# An antibody Fv against a DUF551 domain

The binder covers a patch of short strand segments and loops on a DUF551 domain-containing protein from Alphaproteobacteria. This surface is largely acidic, with an arginine, a histidine and a few aliphatic side chains among the carboxylates. Every structure and every effect on binding described here comes from computation, not measurement.

Target sequence: MITAKYIPWEPIATLPEDRKDGRRLLLWEIDVPVIGRWDSGRESWEDPESMHVLEEVTHWADINPPV

Starting Fv: VH: EVQLAESGGGLVQPGGSLRLSCAASGFTFEGKIMHWVRQVTGNGLEWVSTILNEKNIDYSDSVKGRFTVSRENAKNALFLQINGLRAGDTAVYYCARFRRRRGVWIDLWGRGTLVTVSS VL: DIQMTQSPSSLSASLGDRVTITCRASQTVSSWLNWYQQKPGKAPKLLIYGASTLQIGVPSRFSGSGSGTDFTLTISSLQPEDFATYYCQQDHNEYQPTFGQGTRLEIK

The two are predicted to dock like this:
């Protein structure tokens, strides 16, 4: 039986510290989902391809491979 | 309407200080990267400083140690404290917001405020 | 800081000329380069972003090309309103969005 799936968004305040290791995450920035990572040197979220700052990140989710 | 408005420029002696202000309106100010950019009369644009928050501030090499950027999010205000002023600091100072979102570059400029350093 | 060097610093040209301005970055900025036009007493106006994408409302005679460290702005047929100063700006590092020193385009 296959159930419908949705992205398990969590408030950014709930992010565990081990997720700030530079891994890619799904982030909710303002009104869209983006792929981002924590830049520990700047203590900010950034786009991993362009290194642009992600502003107003409100939610996160892990990126999990398909099952 | 989205706007930035600078103030606090003026005439100052070498070695003096000024505090520039920027009033932001028409957008949510807190959490946004903000910039100061200056332009010497008849010359080029020079990035001066960037602030996201107290822990994320950058200065150009030409102003490090003399300039201090800050913000008051409750007042939607950006500030630049400019100390130890030299003739080379004479410029129009712009408050700016730059952002790249989904490949698109968005630029917002204030009208500028003139700082003149004279002996 | 990523240094941006424009060439030439100034240029004289006639109406209808094809004009080329170059910008070199001290390290790769990928395609994250913007071009601005500025007229005296005005704030800079964005012409091109992402090296080659024309901003809305900018005439098609403007074009941009390049990636990495070497970039070009071209005006295919110079018009009277195009006499201005032109700046490149990198946004590869949004915390330090450095500008070129500018290229002044004057009427011959």
């Amino acid at each position: 039986m296959i159930t419908a799936k949705y992205i398990p968004w969590e408030p950014i305040a709930t992010l565990p510290e081990d997720r700030k290791d530079g891994r890619r995450l799904l982030l909710w920035e303002i009104d869209v989902p983006v792929i981002g990572r924590w830049d520990s040197g700047r203590e900010s979220w950034e786009d991993p391809e362009s290194m642009h700052v992600l502003e107003e990140v409100t939610h996160w989710a892990d990126i999990n491979p398909p099952v | 309407e989205v706007q930035l408005a600078e103030s606090g420029g003026g005439l100052v002696q070498p070695g003096g200080s000024l505090r520039l202000s920027c009033a932001a309106s028409g957008f949510t100010f807190e959490g946004k990267i903000m910039h100061w950019v200056r332009q010497v009369t008849g010359n080029g644009l020079e990035w001066v400083s960037t602030i996201l928050n107290e822990k994320n501030i950058d200065y150009s090499d030409s102003v490090k140690g003399r300039f201090t950027v800050s913000r008051e999010n409750a007042k939607n205000a950006l500030f630049l404290q400019i100390n130890g002023l030299r003739a080379g600091d004479t410029a129009v100072y712009y408050c700016a917001r730059f952002r790249r979102r989904r490949g698109v570059w968005i630029d917002l400029w204030g009208r500028g405020t003139l700082v003149t350093v004279s002996s | 800081d990523i240094q941006m060097t424009q060439s030439p610093s100034s240029l004289s040209a006639s109406l209808g000329d094809r004009v080329t301005i170059t910008c070199r970055a001290s390290q790769t900025v990928s395609s994250w380069l913007n071009w601005y036009q500025q007229k005296p007493g005005k704030a800079p106006k964005l012409l091109i972003y992402g090296a080659s994408t024309l901003q809305i409302g900018v005439p098609s005679r403007f074009s941009g090309s390049g990636s990495g460290t070497d970039f070009t702005l071209t005006i295919s047929s110079l018009q009277p309103e195009d006499f201005a100063t032109y700046y490149c700006q990198q946004d590869h590092n949004e915390y330090q969005p450095t500008f070129g020193q500018g290229t002044r385009l004057e009427i011959k």

Numbering runs sequentially along each chain rather than following an antibody scheme. Binder residues carry the prefix VH or VL, and residues without one belong to the target. Each variant is built on and compared with the current lead, initially the starting Fv.

## CDR-H3 and the acidic face

What happens when neighbouring CDR-H3 arginines are replaced in VH R99P+R100L?

Result: The pair is predicted to be harmful, and the Fv can no longer be placed reliably. In the current lead, VH Arg99 forms salt bridges with Glu29 and Glu55, while VH Arg100 rests against His52 and hydrogen-bonds to the Ser50 backbone. Removing positive charge from an acidic face is a plausible cause, though proline may also distort the loop.

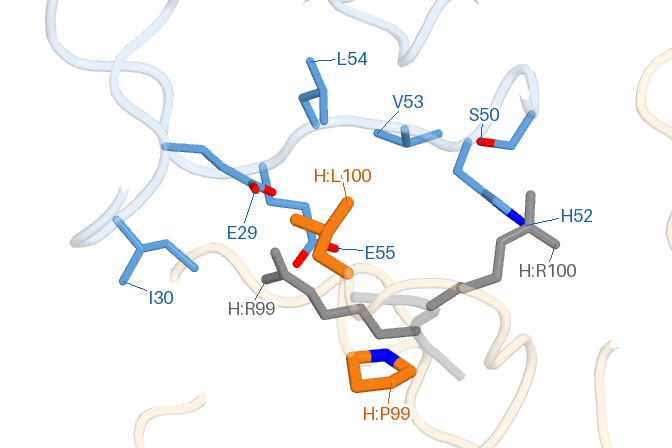
VH R99P+R100L is laid onto the earlier pose near Glu29, His52 and Glu55, with old side chains gray, new ones orange and target residues blue. Here and below, any dashes link polar atoms that lie close in one sampled model; the text goes by what most predictions agree on, which may be fewer bonds.

How does VH N56Y+R97Q+R101K, spanning CDR-H2 and CDR-H3, compare?

Result: It is predicted to be harmless but no better, so it is set aside. VH Tyr56 lies against Arg42 without the asparagine's hydrogen bonds, VH Gln97 gives up the salt bridge to Glu55, and VH Lys101 pairs with Glu29 instead of Asp31. Elsewhere, VH Ile33 and VH Asp58 lose their contacts, while VH Leu52 reaches Val53 and VH Asn53 bonds to the backbone of Arg42 and Glu43. Gains and losses seem to cancel.

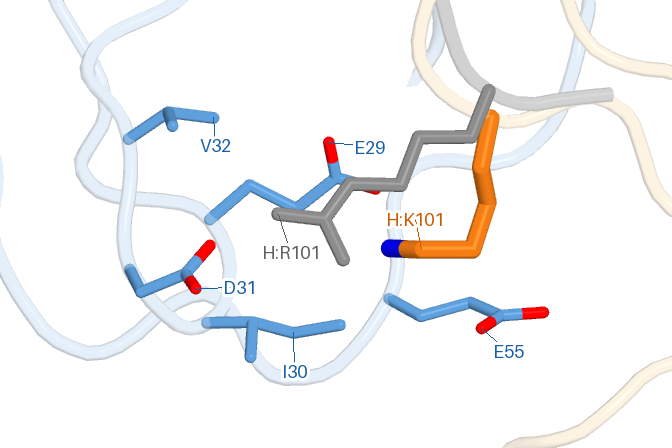
VH R101K is shown with Glu29, Ile30, Asp31, Val32 and Glu55.

What about VH K55Y in CDR-H2 together with VL E94L in CDR-L3?

Result: This combination is expected to hurt, and it yields no dependable model of the complex. VH Lys55 only grazes Glu43 in the current lead, whereas VL Glu94 leans on His52 and hydrogen-bonds to the Val53 backbone. Disturbing that closer fit could explain the outcome, but neither mutation is tested alone.

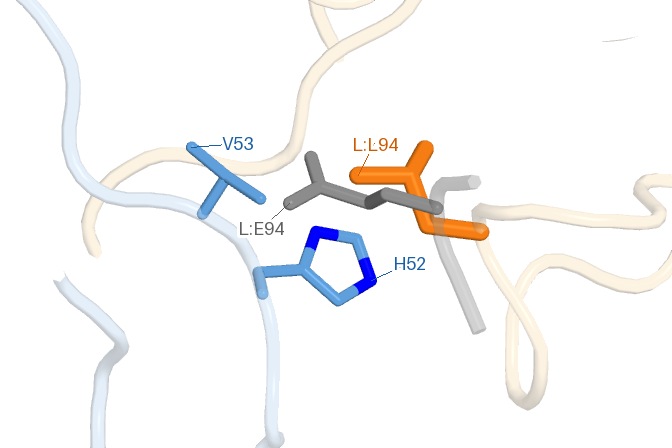
VL E94L is shown beside His52 and Val53.

What does VH R101H do on its own?

Result: No real change in binding is expected. The arginine sits against Ile30 and forms a salt bridge with Asp31, while the shorter, mostly neutral histidine only skims that region. VH Lys55 gains a salt bridge with Glu43, which may compensate. The current lead stays.

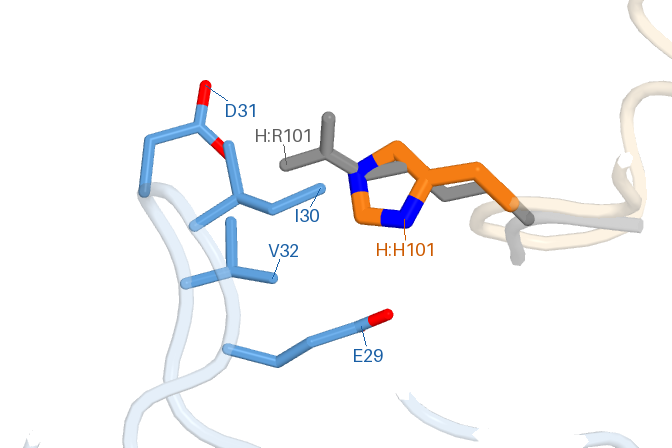
VH R101H is shown with the target's stretch from Glu29 to Val32.

## CDR-H1 and the other heavy-chain loops

Does VH E30S, in CDR-H1, make a difference?

Result: The mutation is predicted to be neutral and is not kept. Neither side chain touches the target consistently, so this negative charge is probably too remote to matter.

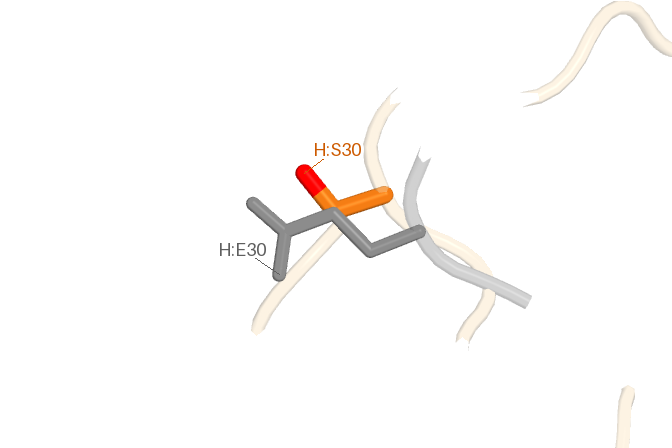
VH E30S is shown with no target residue near enough to draw.

What follows from changing all three heavy-chain loops with VH K32I+K55R+R101V?

Result: The variant is predicted to be harmful, and its position on the target becomes uncertain. In the current lead, VH Lys32 lies along Glu55 and Glu56 and pairs with the latter's charge. Isoleucine cannot form that salt bridge, nor can valine replace the one from VH Arg101 to Asp31, while arginine keeps the charge at VH 55. Since histidine is tolerated at VH 101, losing the lysine at VH 32 is a reasonable suspect, though unproven.

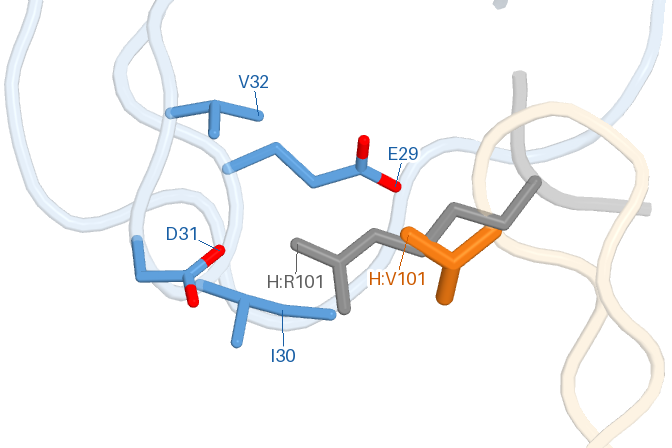
VH R101V is shown beside Glu29, Ile30, Asp31 and Val32.

What does an aromatic ring do in CDR-H3, as in VH R102F?

Result: The swap is predicted to be harmless, with no gain to carry forward. Both side chains rest on Val32, suggesting that this position supplies nonpolar surface more than charge. New contacts from VH Lys55 to Glu43 and from VL Trp32 to His52 bring no net benefit.

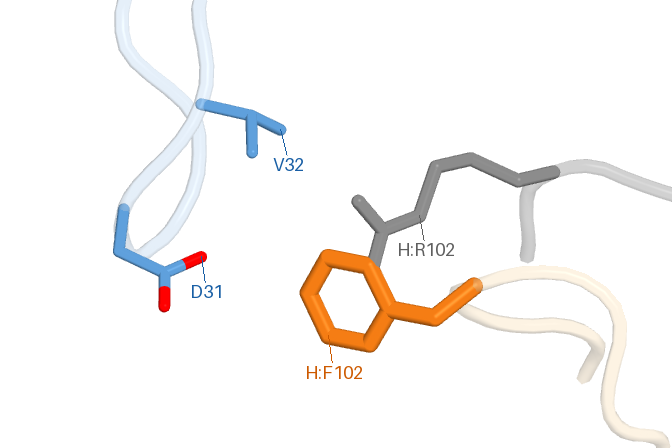
VH R102F is shown near Asp31 and Val32, with the old binder laid onto the new pose.

Can moving a methyl branch in CDR-H1, with VH I33L, matter?

Result: It is expected to help, and this variant becomes the current lead. Leucine, like isoleucine, sits against Val53 and keeps a hydrogen bond to Glu55 involving the backbone. The contacts do not explain the gain, although leucine's shape may fit more comfortably.

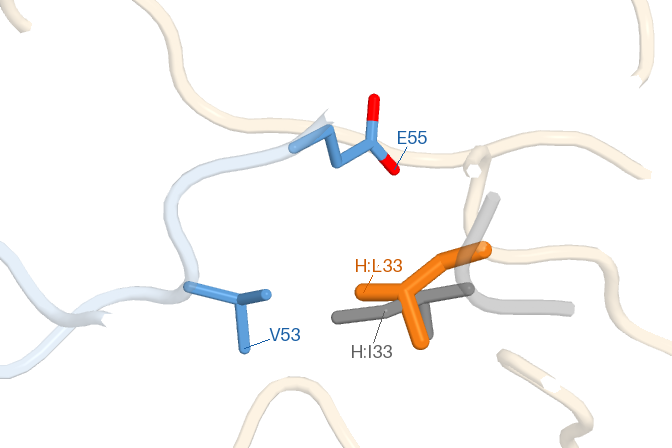
VH I33L is shown with Val53 and Glu55.

## Around Arg42 and Glu55

What comes of a much larger side chain in CDR-H2, with VH N56W?

Result: Predicted binding stays about level, and the current lead is unchanged. Tryptophan trades the asparagine's hydrogen bonds with Arg42 for packing across Arg42 and Val53. VH Asn53 gains bonds to the target's backbone, and VH Lys55 settles on Glu43. However, VL Glu94 loses its bond to Val53 and VL Tyr95 lets go of Arg42 and Ser44, so the heavy chain apparently gains at the light chain's expense.

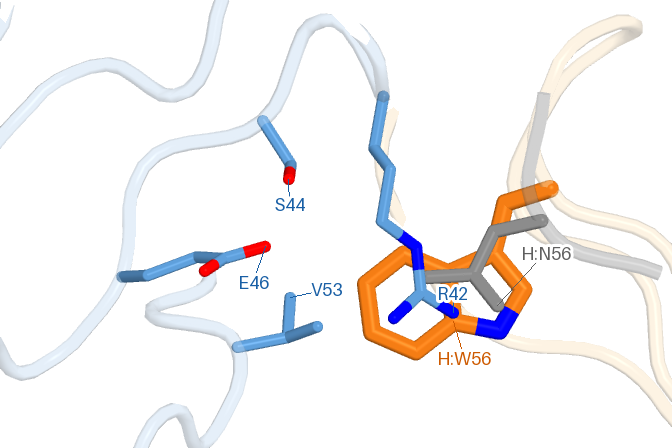
VH N56W is shown among Arg42, Ser44, Glu46 and Val53, with the old binder laid onto the new pose.

How does the Fv fare with VH R97Y+R99Q in CDR-H3?

Result: These mutations are expected to hurt. Both arginines form salt bridges with Glu55, and VH Arg99 also reaches Glu29. VH Tyr97 still touches and hydrogen-bonds to Glu55, but VH Gln99 makes no lasting contact. An earlier variant tolerates glutamine at VH 97 while keeping VH Arg99, so the cost may lie in neutralizing VH 99, or both positions at once.

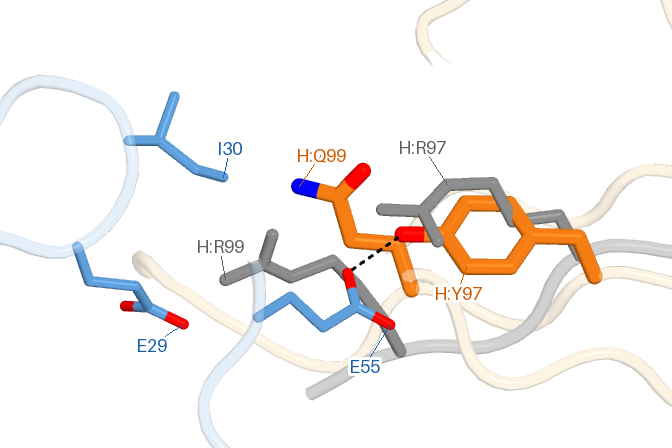
VH R97Y+R99Q is shown with Glu29, Ile30 and Glu55.

What if the tryptophan comes with company, in VH N56W+D58Y+D107G?

Result: Together they are predicted to be helpful, and all three enter the current lead. VH Trp56 again spans Arg42 and Val53. VH Tyr58 only brushes Arg42, where aspartate forms a salt bridge, and VH 107 in CDR-H3 stays clear of the target. VH Leu52, VH Asn53 and VH Lys55 gain contacts, while VH Arg101 loses its salt bridge and VL Tyr95 its hold on Arg42 and Ser44.

Tryptophan alone is neutral, so the gain seems to need one or both companions. Removing aspartates may ease repulsion from the acidic target.

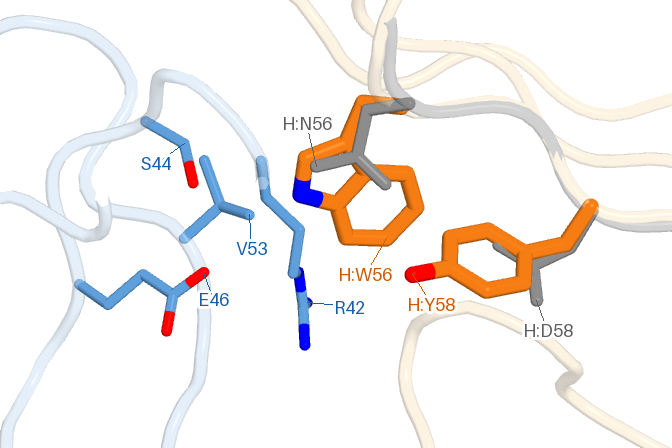
VH N56W+D58Y is shown near Arg42, Ser44, Glu46 and Val53, with the old binder laid onto the new pose.

What is the effect of VH I106L in CDR-H3 plus VL Y95E in CDR-L3?

Result: The pair is expected to help and is carried forward. VL Tyr95 by now scarcely reaches Arg42, whereas glutamate forms a salt bridge with it, giving that arginine an acidic partner again. VH 106 has no stable target contact before or after, and VH Arg99 loses its hold on Glu55. The new salt bridge is the likelier source of the gain, though it is not isolated.

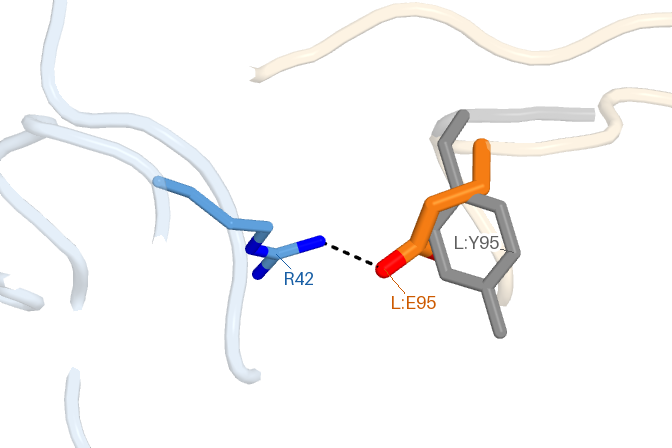
VL Y95E is shown beside Arg42.

Does the kind of positive side chain matter, as in VH R99K?

Result: Lysine is predicted to be helpful, giving a new current lead. The arginine no longer engages the target steadily, while lysine lies against Glu55 and hydrogen-bonds to the Val53 backbone. VH Arg101 also recovers its salt bridge with Asp31. The slimmer side chain probably suits the rearranged interface while preserving the charge.

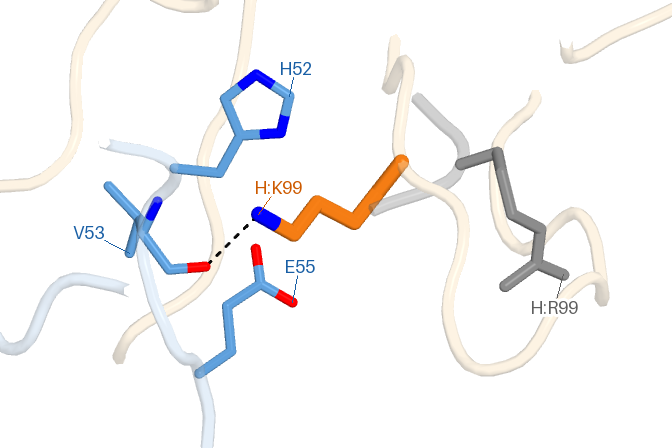
VH R99K is shown with His52, Val53 and Glu55.

## CDR-H2 and the target's backbone

Where does VH G31S+N53D plus VL E94D take the design?

Result: The variant is predicted to be very harmful, and the Fv shifts on the target. VH Asn53 hydrogen-bonds to the backbone of Arg42 and Glu43, but aspartate, which lacks the amide's donor group, hardly reaches Arg42. VH Trp56 leaves Val53 for Gly41 and the Arg42 backbone, and VH Lys55 loses its packing. VH 31 in CDR-H1 remains marginal. VL Asp94 keeps the glutamate's contacts and adds a salt bridge with Arg42, which does not rescue the variant.

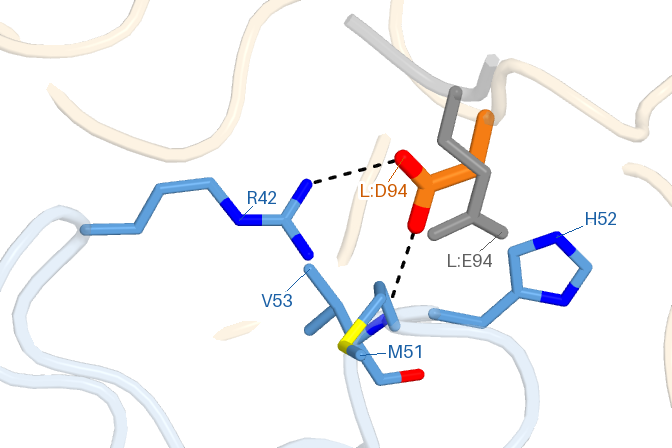
VL E94D is shown with Arg42, Met51, His52 and Val53.

What if the amide is kept but lengthened, with VH N53Q?

Result: This single mutation is expected to hurt badly. Glutamine keeps the bond to the Glu43 backbone but loses the one to Arg42. Again VH Lys55 comes off Arg42 and Glu43, and VH Trp56 leaves Val53, although it and VH Leu52 make new contacts with Arg42. Asparagine's precise reach and hydrogen bonding appear to position the whole loop.

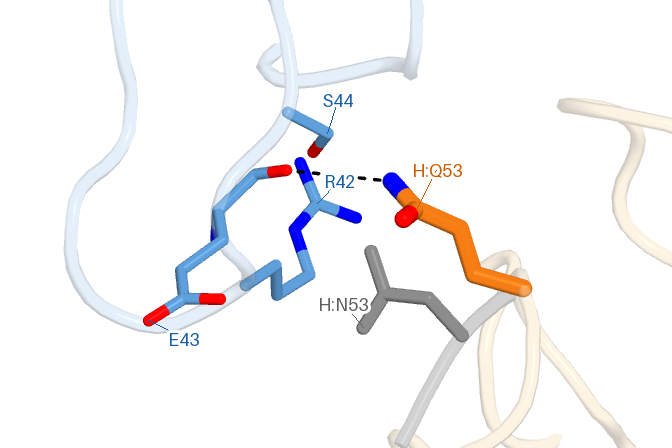
VH N53Q is shown beside Arg42, Glu43 and Ser44.

## The whole interface

The best design carries VH I33L+N56W+D58Y+R99K+I106L+D107G and VL Y95E. It is predicted to bind far better than the starting Fv, with a confidently modelled interface.

Final Fv: VH: EVQLAESGGGLVQPGGSLRLSCAASGFTFEGKLMHWVRQVTGNGLEWVSTILNEKWIYYSDSVKGRFTVSRENAKNALFLQINGLRAGDTAVYYCARFKRRRGVWLGLWGRGTLVTVSS VL: DIQMTQSPSSLSASLGDRVTITCRASQTVSSWLNWYQQKPGKAPKLLIYGASTLQIGVPSRFSGSGSGTDFTLTISSLQPEDFATYYCQQDHNEEQPTFGQGTRLEIK

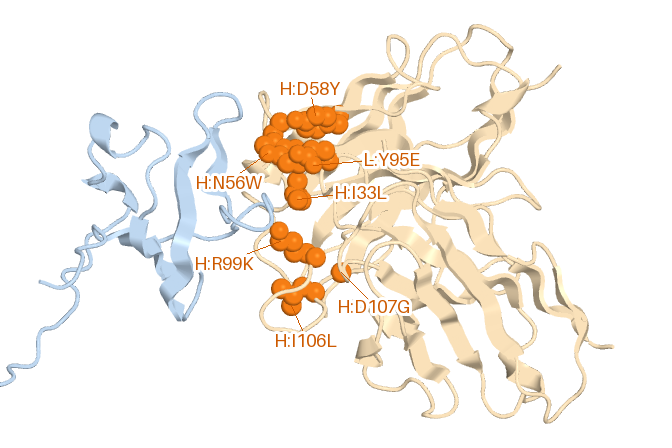
The final complex is shown with the target pale blue, the binder pale orange and the changed side chains as orange spheres.

The predictions favor positive side chains facing Glu55 and Glu56: lysine at VH 32 and VH 99, with arginine at VH 97. Leucine is preferred at VH 33. Around Arg42, they favor asparagine at VH 53 for the backbone, tryptophan at VH 56 in the company of tyrosine at VH 58, and glutamate at VL 95 for the charge. VL Glu94 helps cover His52 and Val53, while VH 101 and VH 102 allow some variety along Ile30 to Val32.

The predictions argue most clearly against replacing VH Asn53, even with a close relative, and against stripping several positive charges from the loops that face the target's acidic residues.